Mutating a minibinder against a UPF0251 protein

The target is UPF0251 protein SAMN04489757_1733, from Eubacteriales.

Target sequence: MPRNVKPRMVCSEFKHKVFTSEENQKEYITISVDELEAIRLCDLEGIEQEEAAKRMEISRGTFQRILYSARKKAAKALCEGKGVRIEGGNYIISRGHCRCKPRCKNCSKI

Starting binder: PSEETERAYDQLMEMKDRVDAVLDGDEDAPAVKDEIVALYKGMSDAALAVVRAELEILIEFLEELMRRQQ

Computed backbone of the complex, before any changes:
């Protein structure tokens, strides 16, 4: 029986998927697409967590766990001098049809 | 490699769902943490190679939740 995993809505594709550390070009921390979307909505766009969770079509609890993991991975990469690879996760791209109100910069680029 | 590592990934996804249930008030944080720790300790090196970092993040998240409660 397939696992009942709810996909996360992501506003648009992230264009830049690999970030290298000049000092360490071999070690990478993987941040999933849905993890990076949580950071974008909450930390870059400043959207409240409850509203961000609604935009991703997940529960507030699920959003909190994803955001915690994303922040931890980002901090590790920066503090330990490792690269970042944006890859994976269980997500669906909305292609700018998301319910972002007010609209974010990603929605205007579609 | 595929069957053992696929099972490990499925177990990780199940634990993520149970941690989400803790946040929704449907499960007990210490109980779920103990299960994740038991799972971690019972895994082979091959299984841990694919899920260890993620399981450690879940454990840490639950420990932080428990610290905030007292």
């Amino acid at each position: 029986m397939p696992r009942n995993v709810k996909p996360r809505m992501v506003c648009s594709e992230f264009k830049h998927k690999v970030f290298t550390s000049e000092e360490n070009q071999k070690e990478y921390i993987t941040i999933s697409v849905d993890e990076l979307e949580a950071i974008r909505l909450c930390d870059l766009e400043g959207i409240e967590q409850e509203e961000a969770a609604k935009r991703m079509e997940i529960s507030r609890g699920t959003f909190q766990r994803i955001l915690y993991s994303a922040r931890k991975k980002a901090a590790k990469a920066l503090c330990e001098g490792k690269g970042v690879r944006i890859e994976g996760g269980n997500y669906i791209i909305s292609r700018g049809h998301c319910r972002c109100k007010p609209r974010c910069k990603n929605c205007s680029k579609i | 490699p595929s069957e053992e590592t696929e099972r490990a990934y499925d177990q990780l996804m199940e634990m993520k769902d149970r941690v989400d249930a803790v946040l929704d008030g449907d499960e007990d944080a210490p109980a779920v943490k103990d299960e994740i720790v038991a799972l971690y300790k019972g895994m082979s090196d091959a299984a841990l190679a694919v899920v260890r970092a993620e399981l450690e993040i879940l454990i840490e998240f639950l420990e932080e939740l428990m610290r905030r409660q007292q």

All structures and binding outcomes here are computed predictions, with no measurements behind them.

In the binder's first helix, V19 rests against target R65 and D24 grazes target S59, while F61 in its third helix lies against target R65 and Y68. Is predicted binding worse or better with V19A+D24E+F61E? Far worse. The mutant finds no reliable binding position. Lost nonpolar packing around target R65 is a plausible cause, though no single mutation can be blamed.

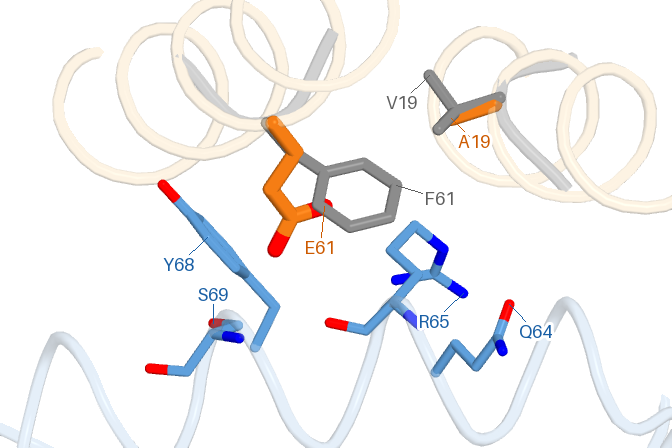
F61E and V19A overlaid on the parent's pose near target Q64, R65, Y68 and S69, with old side chains gray, new ones orange and target residues blue. Here and below, any dashes link polar atoms that lie close in one sampled model; the text goes by what most predictions agree on, which may be fewer bonds.

Binder E54, in the third helix, forms a salt bridge with target K73 but sits near the like charge of target E35. Is the predicted effect of E54T on affinity enhancing, neutral or detrimental? Strongly detrimental. No convincing complex forms, suggesting that the bridge is worth more than relief from the repulsion.

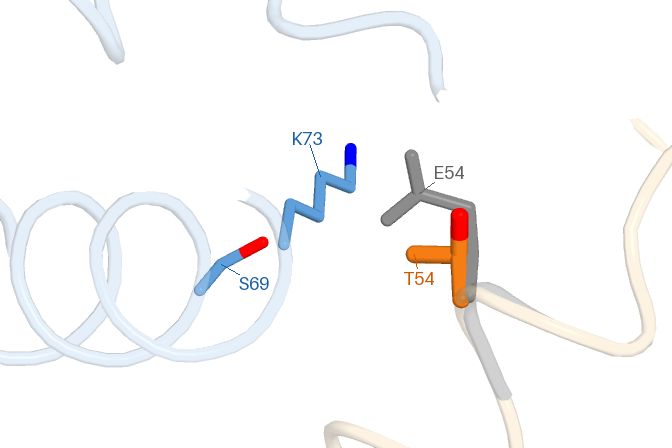
E54T overlaid on the parent's pose, with target S69 and K73.

What would you expect V19E, which puts an acid where valine touches target R65, to do to binding? Probably weaken it. The binder's modelled placement becomes uncertain. Despite the nearby positive charge, this spot may need a compact nonpolar side chain.

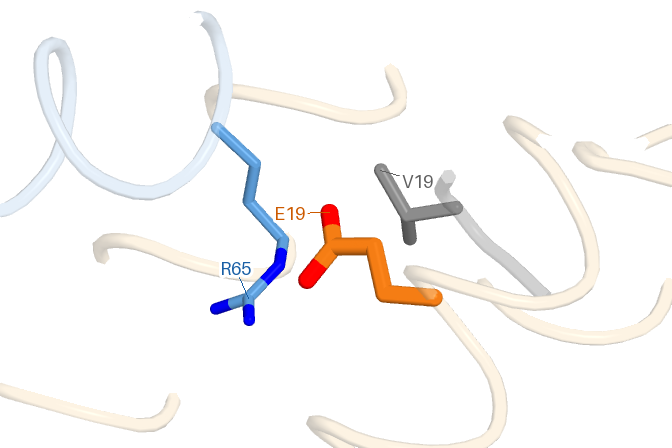
V19E beside target R65.

Binder D20, in the first helix, hydrogen-bonds to target T62 and pairs with target R65, while E54 pairs with target K73. Would the D20N+E54L mutant lose grip? Yes, its predicted grip loosens greatly. It has no dependable pose, probably because neither neutral replacement can form a salt bridge.

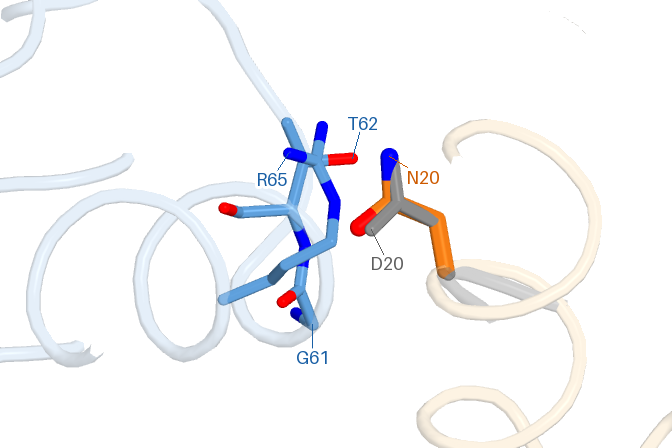
D20N overlaid on the parent's pose, with target G61, T62 and R65.

E54D shortens the binder acid lying near target K73 and E35. Is predicted binding preserved, improved or reduced? Improved, and this mutant becomes the parent sequence. D54 keeps both the bridge and the like-charged neighbor, and binder I57 gains packing against target K72. The shorter acid may let the helix settle more snugly.

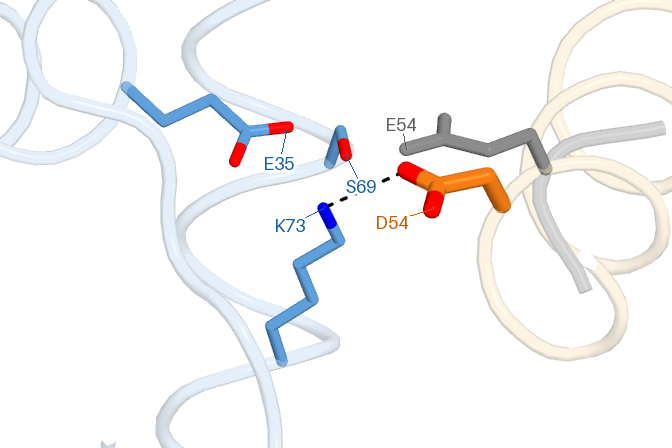
E54D with target E35, S69 and K73.

Binder D26 sits in a loop with no lasting target contact, and E60, in the third helix, only brushes target Y68 and K72. Is modelled binding worse or better with D26A+E60Y? Worse. Y60 does lie against target Y68, so the contacts leave the decline unexplained, and either mutation could be responsible.

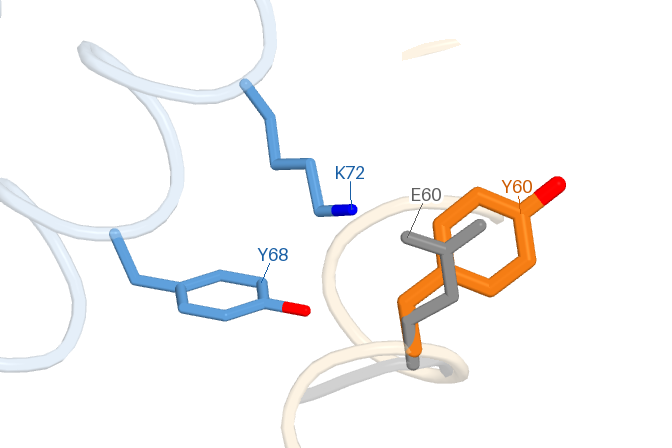
E60Y with target Y68 and K72.

V19W puts a large ring system where valine meets target R65. Is its computed effect on affinity enhancing, neutral or detrimental? Highly detrimental. The binder no longer docks convincingly. Tryptophan probably crowds the site, which, like the glutamate result, suggests a preference for something small and nonpolar.

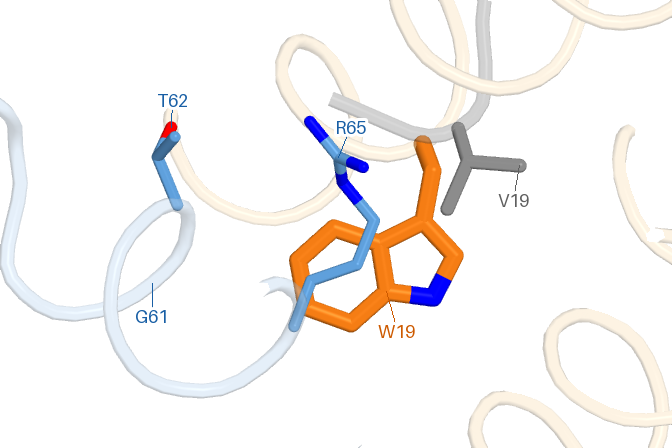
V19W with target G61, T62 and R65.

Binder D54 holds the salt bridge to target K73. What, if anything, would you expect D54Y to do to binding? Probably weaken it greatly. No clear pose is predicted. As with threonine, the likely problem is the missing negative charge, for which a hydroxyl is a poor substitute.

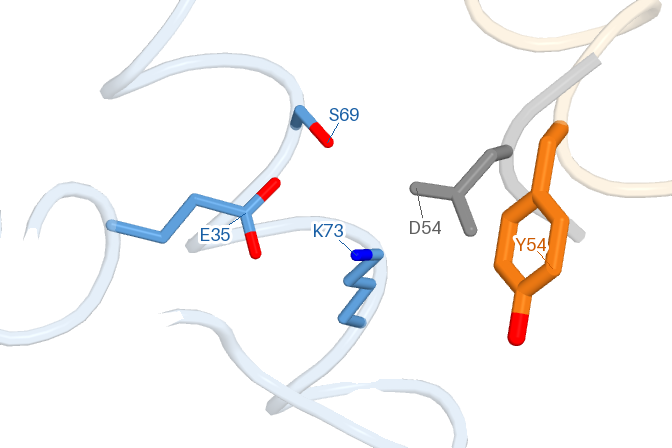
D54Y with target E35, S69 and K73.

In the binder's first helix, K16 leans on target R65 and D17 skims target R3 and V5. Would K16E+D17Y lose grip? Yes, its grip is predicted to loosen. E16 still touches target R65 and Y17 meets target N4 and V5, but binder D20 and L58 stop packing against that arginine. Disturbing its surroundings may cost more than the tyrosine adds.

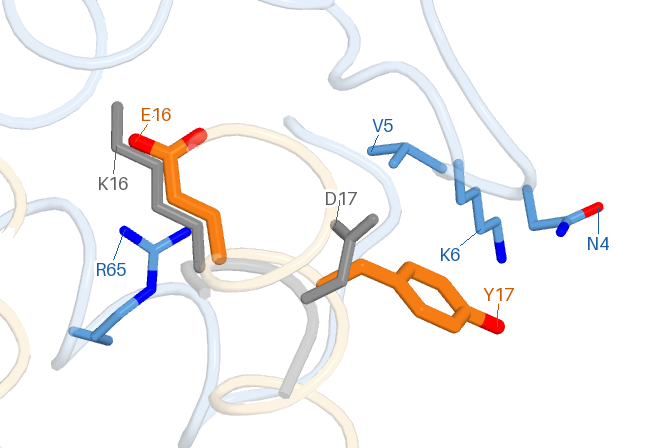
D17Y and K16E with target N4, V5, K6 and R65.

K16D+D17F+E60L changes the same pair, along with the glutamate that lightly touches target Y68 and K72. Is predicted binding preserved, improved or reduced? Sharply reduced. The mutant has no settled pose. Packing around target R65 may suffer again, but the mutations' effects cannot be separated.

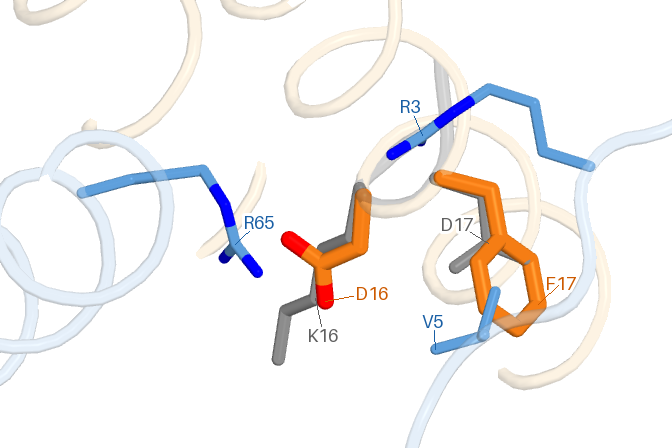
K16D and D17F overlaid on the parent's pose, with target R3, V5 and R65.

Is predicted binding worse or better with E60M, which removes the charge from that light contact with target Y68 and K72? Neither; it is about unchanged, and the parent sequence stays. M60 rests on target K72, perhaps trading one modest interaction for another.

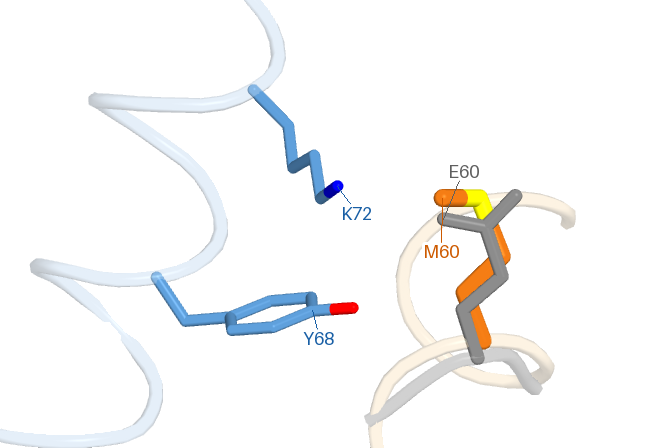
E60M with target Y68 and K72.

Binder A53 and R68, both in the third helix, make no consistent target contact. Is the predicted effect of A53L+R68E enhancing, neutral or detrimental? Enhancing, and both mutations join the parent sequence. L53 reaches target I29 and K76, binder E60 gains a salt bridge with target K72, and E68 stays out of contact. Leucine's longer nonpolar reach is a plausible explanation, although neither mutation is tested alone.

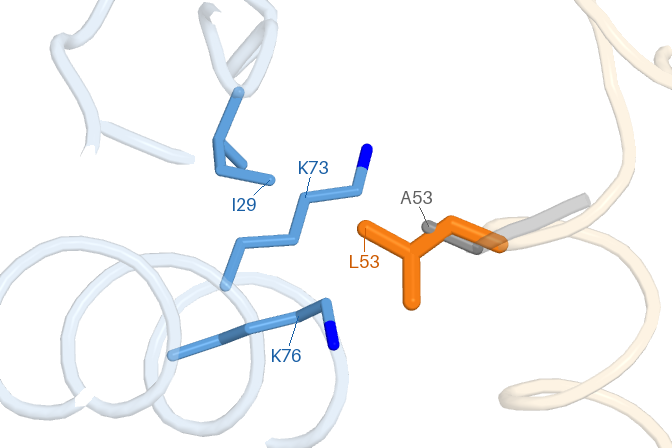
A53L with target I29, K73 and K76.

Binder D20 now bridges to target R8 and R65, L58 in the third helix touches target R65, and F61 covers target Q64, R65 and Y68. What would you expect D20L+L58W+F61L to do to binding? Probably weaken it severely. No reliable complex emerges, perhaps because target R65 loses its charge partner while the packing around it is reshaped.

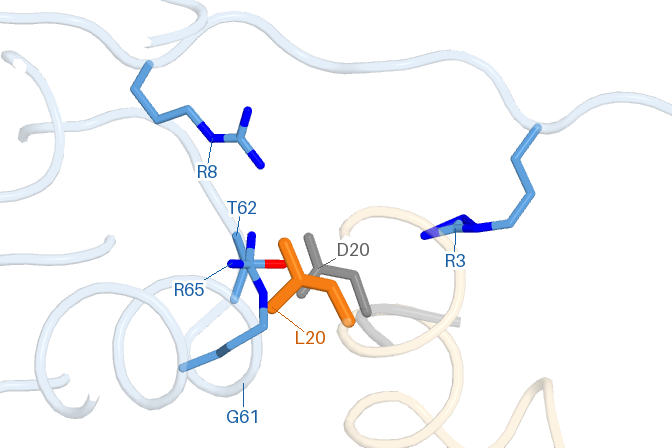
D20L overlaid on the parent's pose, with target R3, R8, G61, T62 and R65.

Binder K16, V19 and D20 all press against target R65, with D20 also supplying those salt bridges. Would K16W+V19Q+D20E lose grip? Yes, its modelled grip loosens greatly. W16 and Q19 still touch target R65, Q19 with a hydrogen bond, and E20 hydrogen-bonds to target T62. However, the bridges to target R8 and R65 vanish, as does one between binder D24 and target R3. The new hydrogen bonds apparently cannot replace those charge pairs.

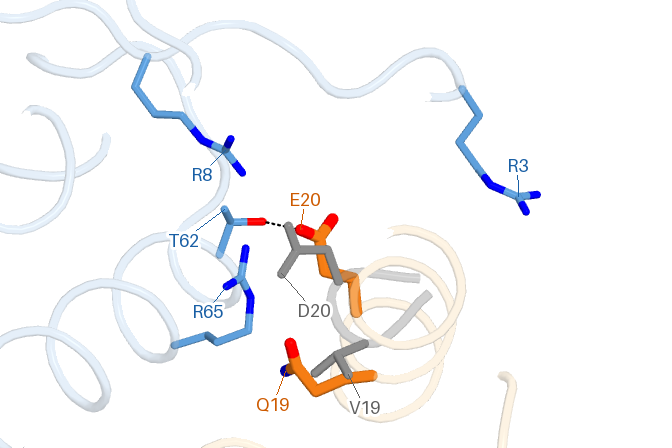
D20E and V19Q with target R3, R8, T62 and R65.

Binder E60 now hydrogen-bonds to target Y68 and pairs with target K72, while Q69, near the binder's end, has no stable contact. Is predicted binding preserved, improved or reduced following E60D+Q69R? Roughly preserved, so the parent sequence stays. D60 only grazes target Y68 and R69 remains free, while binder D20 swaps its bridge to target R8 for a hydrogen bond to target T62. The polar contacts at position 60 appear dispensable.

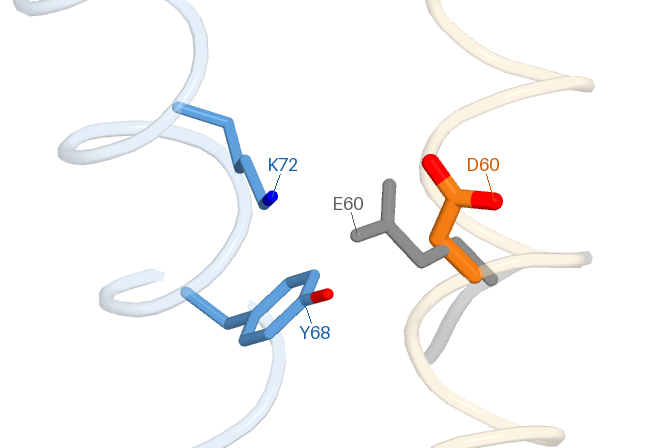
E60D with target Y68 and K72.

Binder L23, in the first helix, sits against target G61; A46, in the third, has no regular contact; and E60 engages target Y68 and K72. Is predicted binding worse or better with L23A+A46E+E60D? Better, making this the parent sequence. A23 still touches target G61, D60 rests on target Y68, and E46 finds no partner. Hydrogen bonds appear from binder D20 to target T62, and from binder D24 to the target's S59 and G61 backbone. The smaller alanine may let the first helix approach more closely, though its contribution is not isolated.

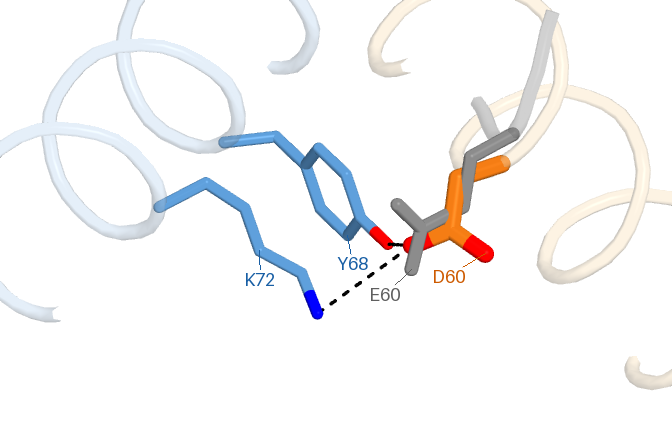
E60D beside target Y68 and K72.

Binder F61 spreads across target Q64, R65 and Y68. Is the computed effect of F61E alone enhancing, neutral or detrimental? Severely detrimental, and the mutation is dropped. The binder loses its defined pose, probably because glutamate cannot replace the ring's broad nonpolar face, even beside an arginine.

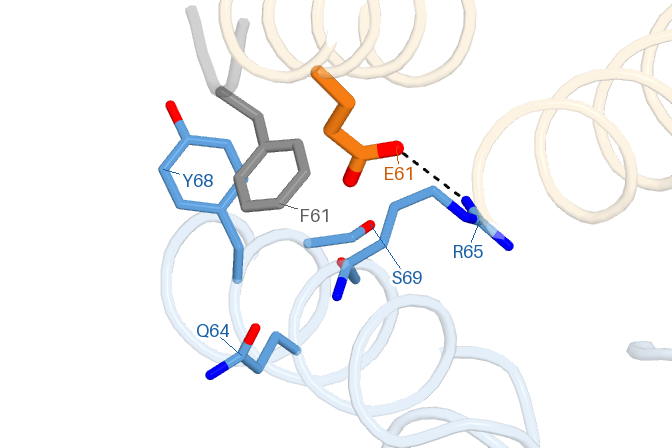
F61E with target Q64, R65, Y68 and S69.

The best design overall carries L23A+A46E+A53L+E54D+E60D+R68E. Its interface is modelled with confidence, and it is predicted to bind far better than the starting binder.

Final binder: PSEETERAYDQLMEMKDRVDAVADGDEDAPAVKDEIVALYKGMSDEALAVVRLDLEILIDFLEELMREQQ

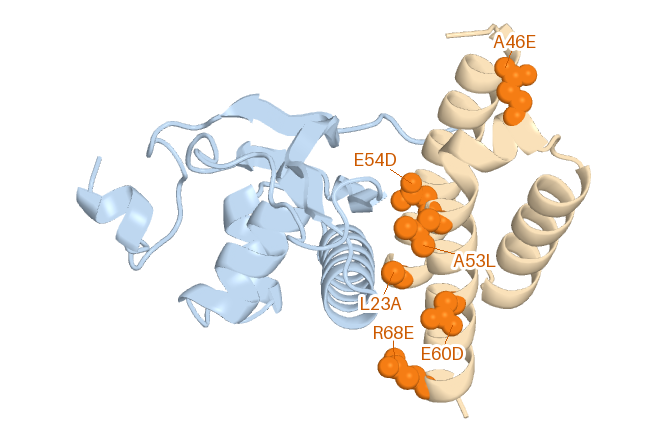
The whole final complex, with the target pale blue, the binder pale orange and side chains that differ from the start as orange spheres.

The predictions favor a binder that meets this target's basic surface with two well-placed acids: D20 facing target R8, T62 and R65, and D54 facing target K73. Between them, they favor nonpolar packing, with compact V19 and L58 on target R65 and aromatic F61 across target Q64, R65 and Y68. Binder I57, never mutated, lies along target Y68, S69, K72 and K73, and binder K16 touches target R65 despite their shared charge.

At the edges, leucine at binder position 53 and alanine at 23, beside a hydrogen-bonding D24, appear useful, although the evidence comes from combined mutations. Position 60 tolerates glutamate, aspartate or methionine. The predictions argue against removing the charge at 54, putting tryptophan at 19 and, less certainly, replacing K16 or D20. They also disfavor acids at 19 and 61, where target R65 seems to need a nonpolar surface to lie against.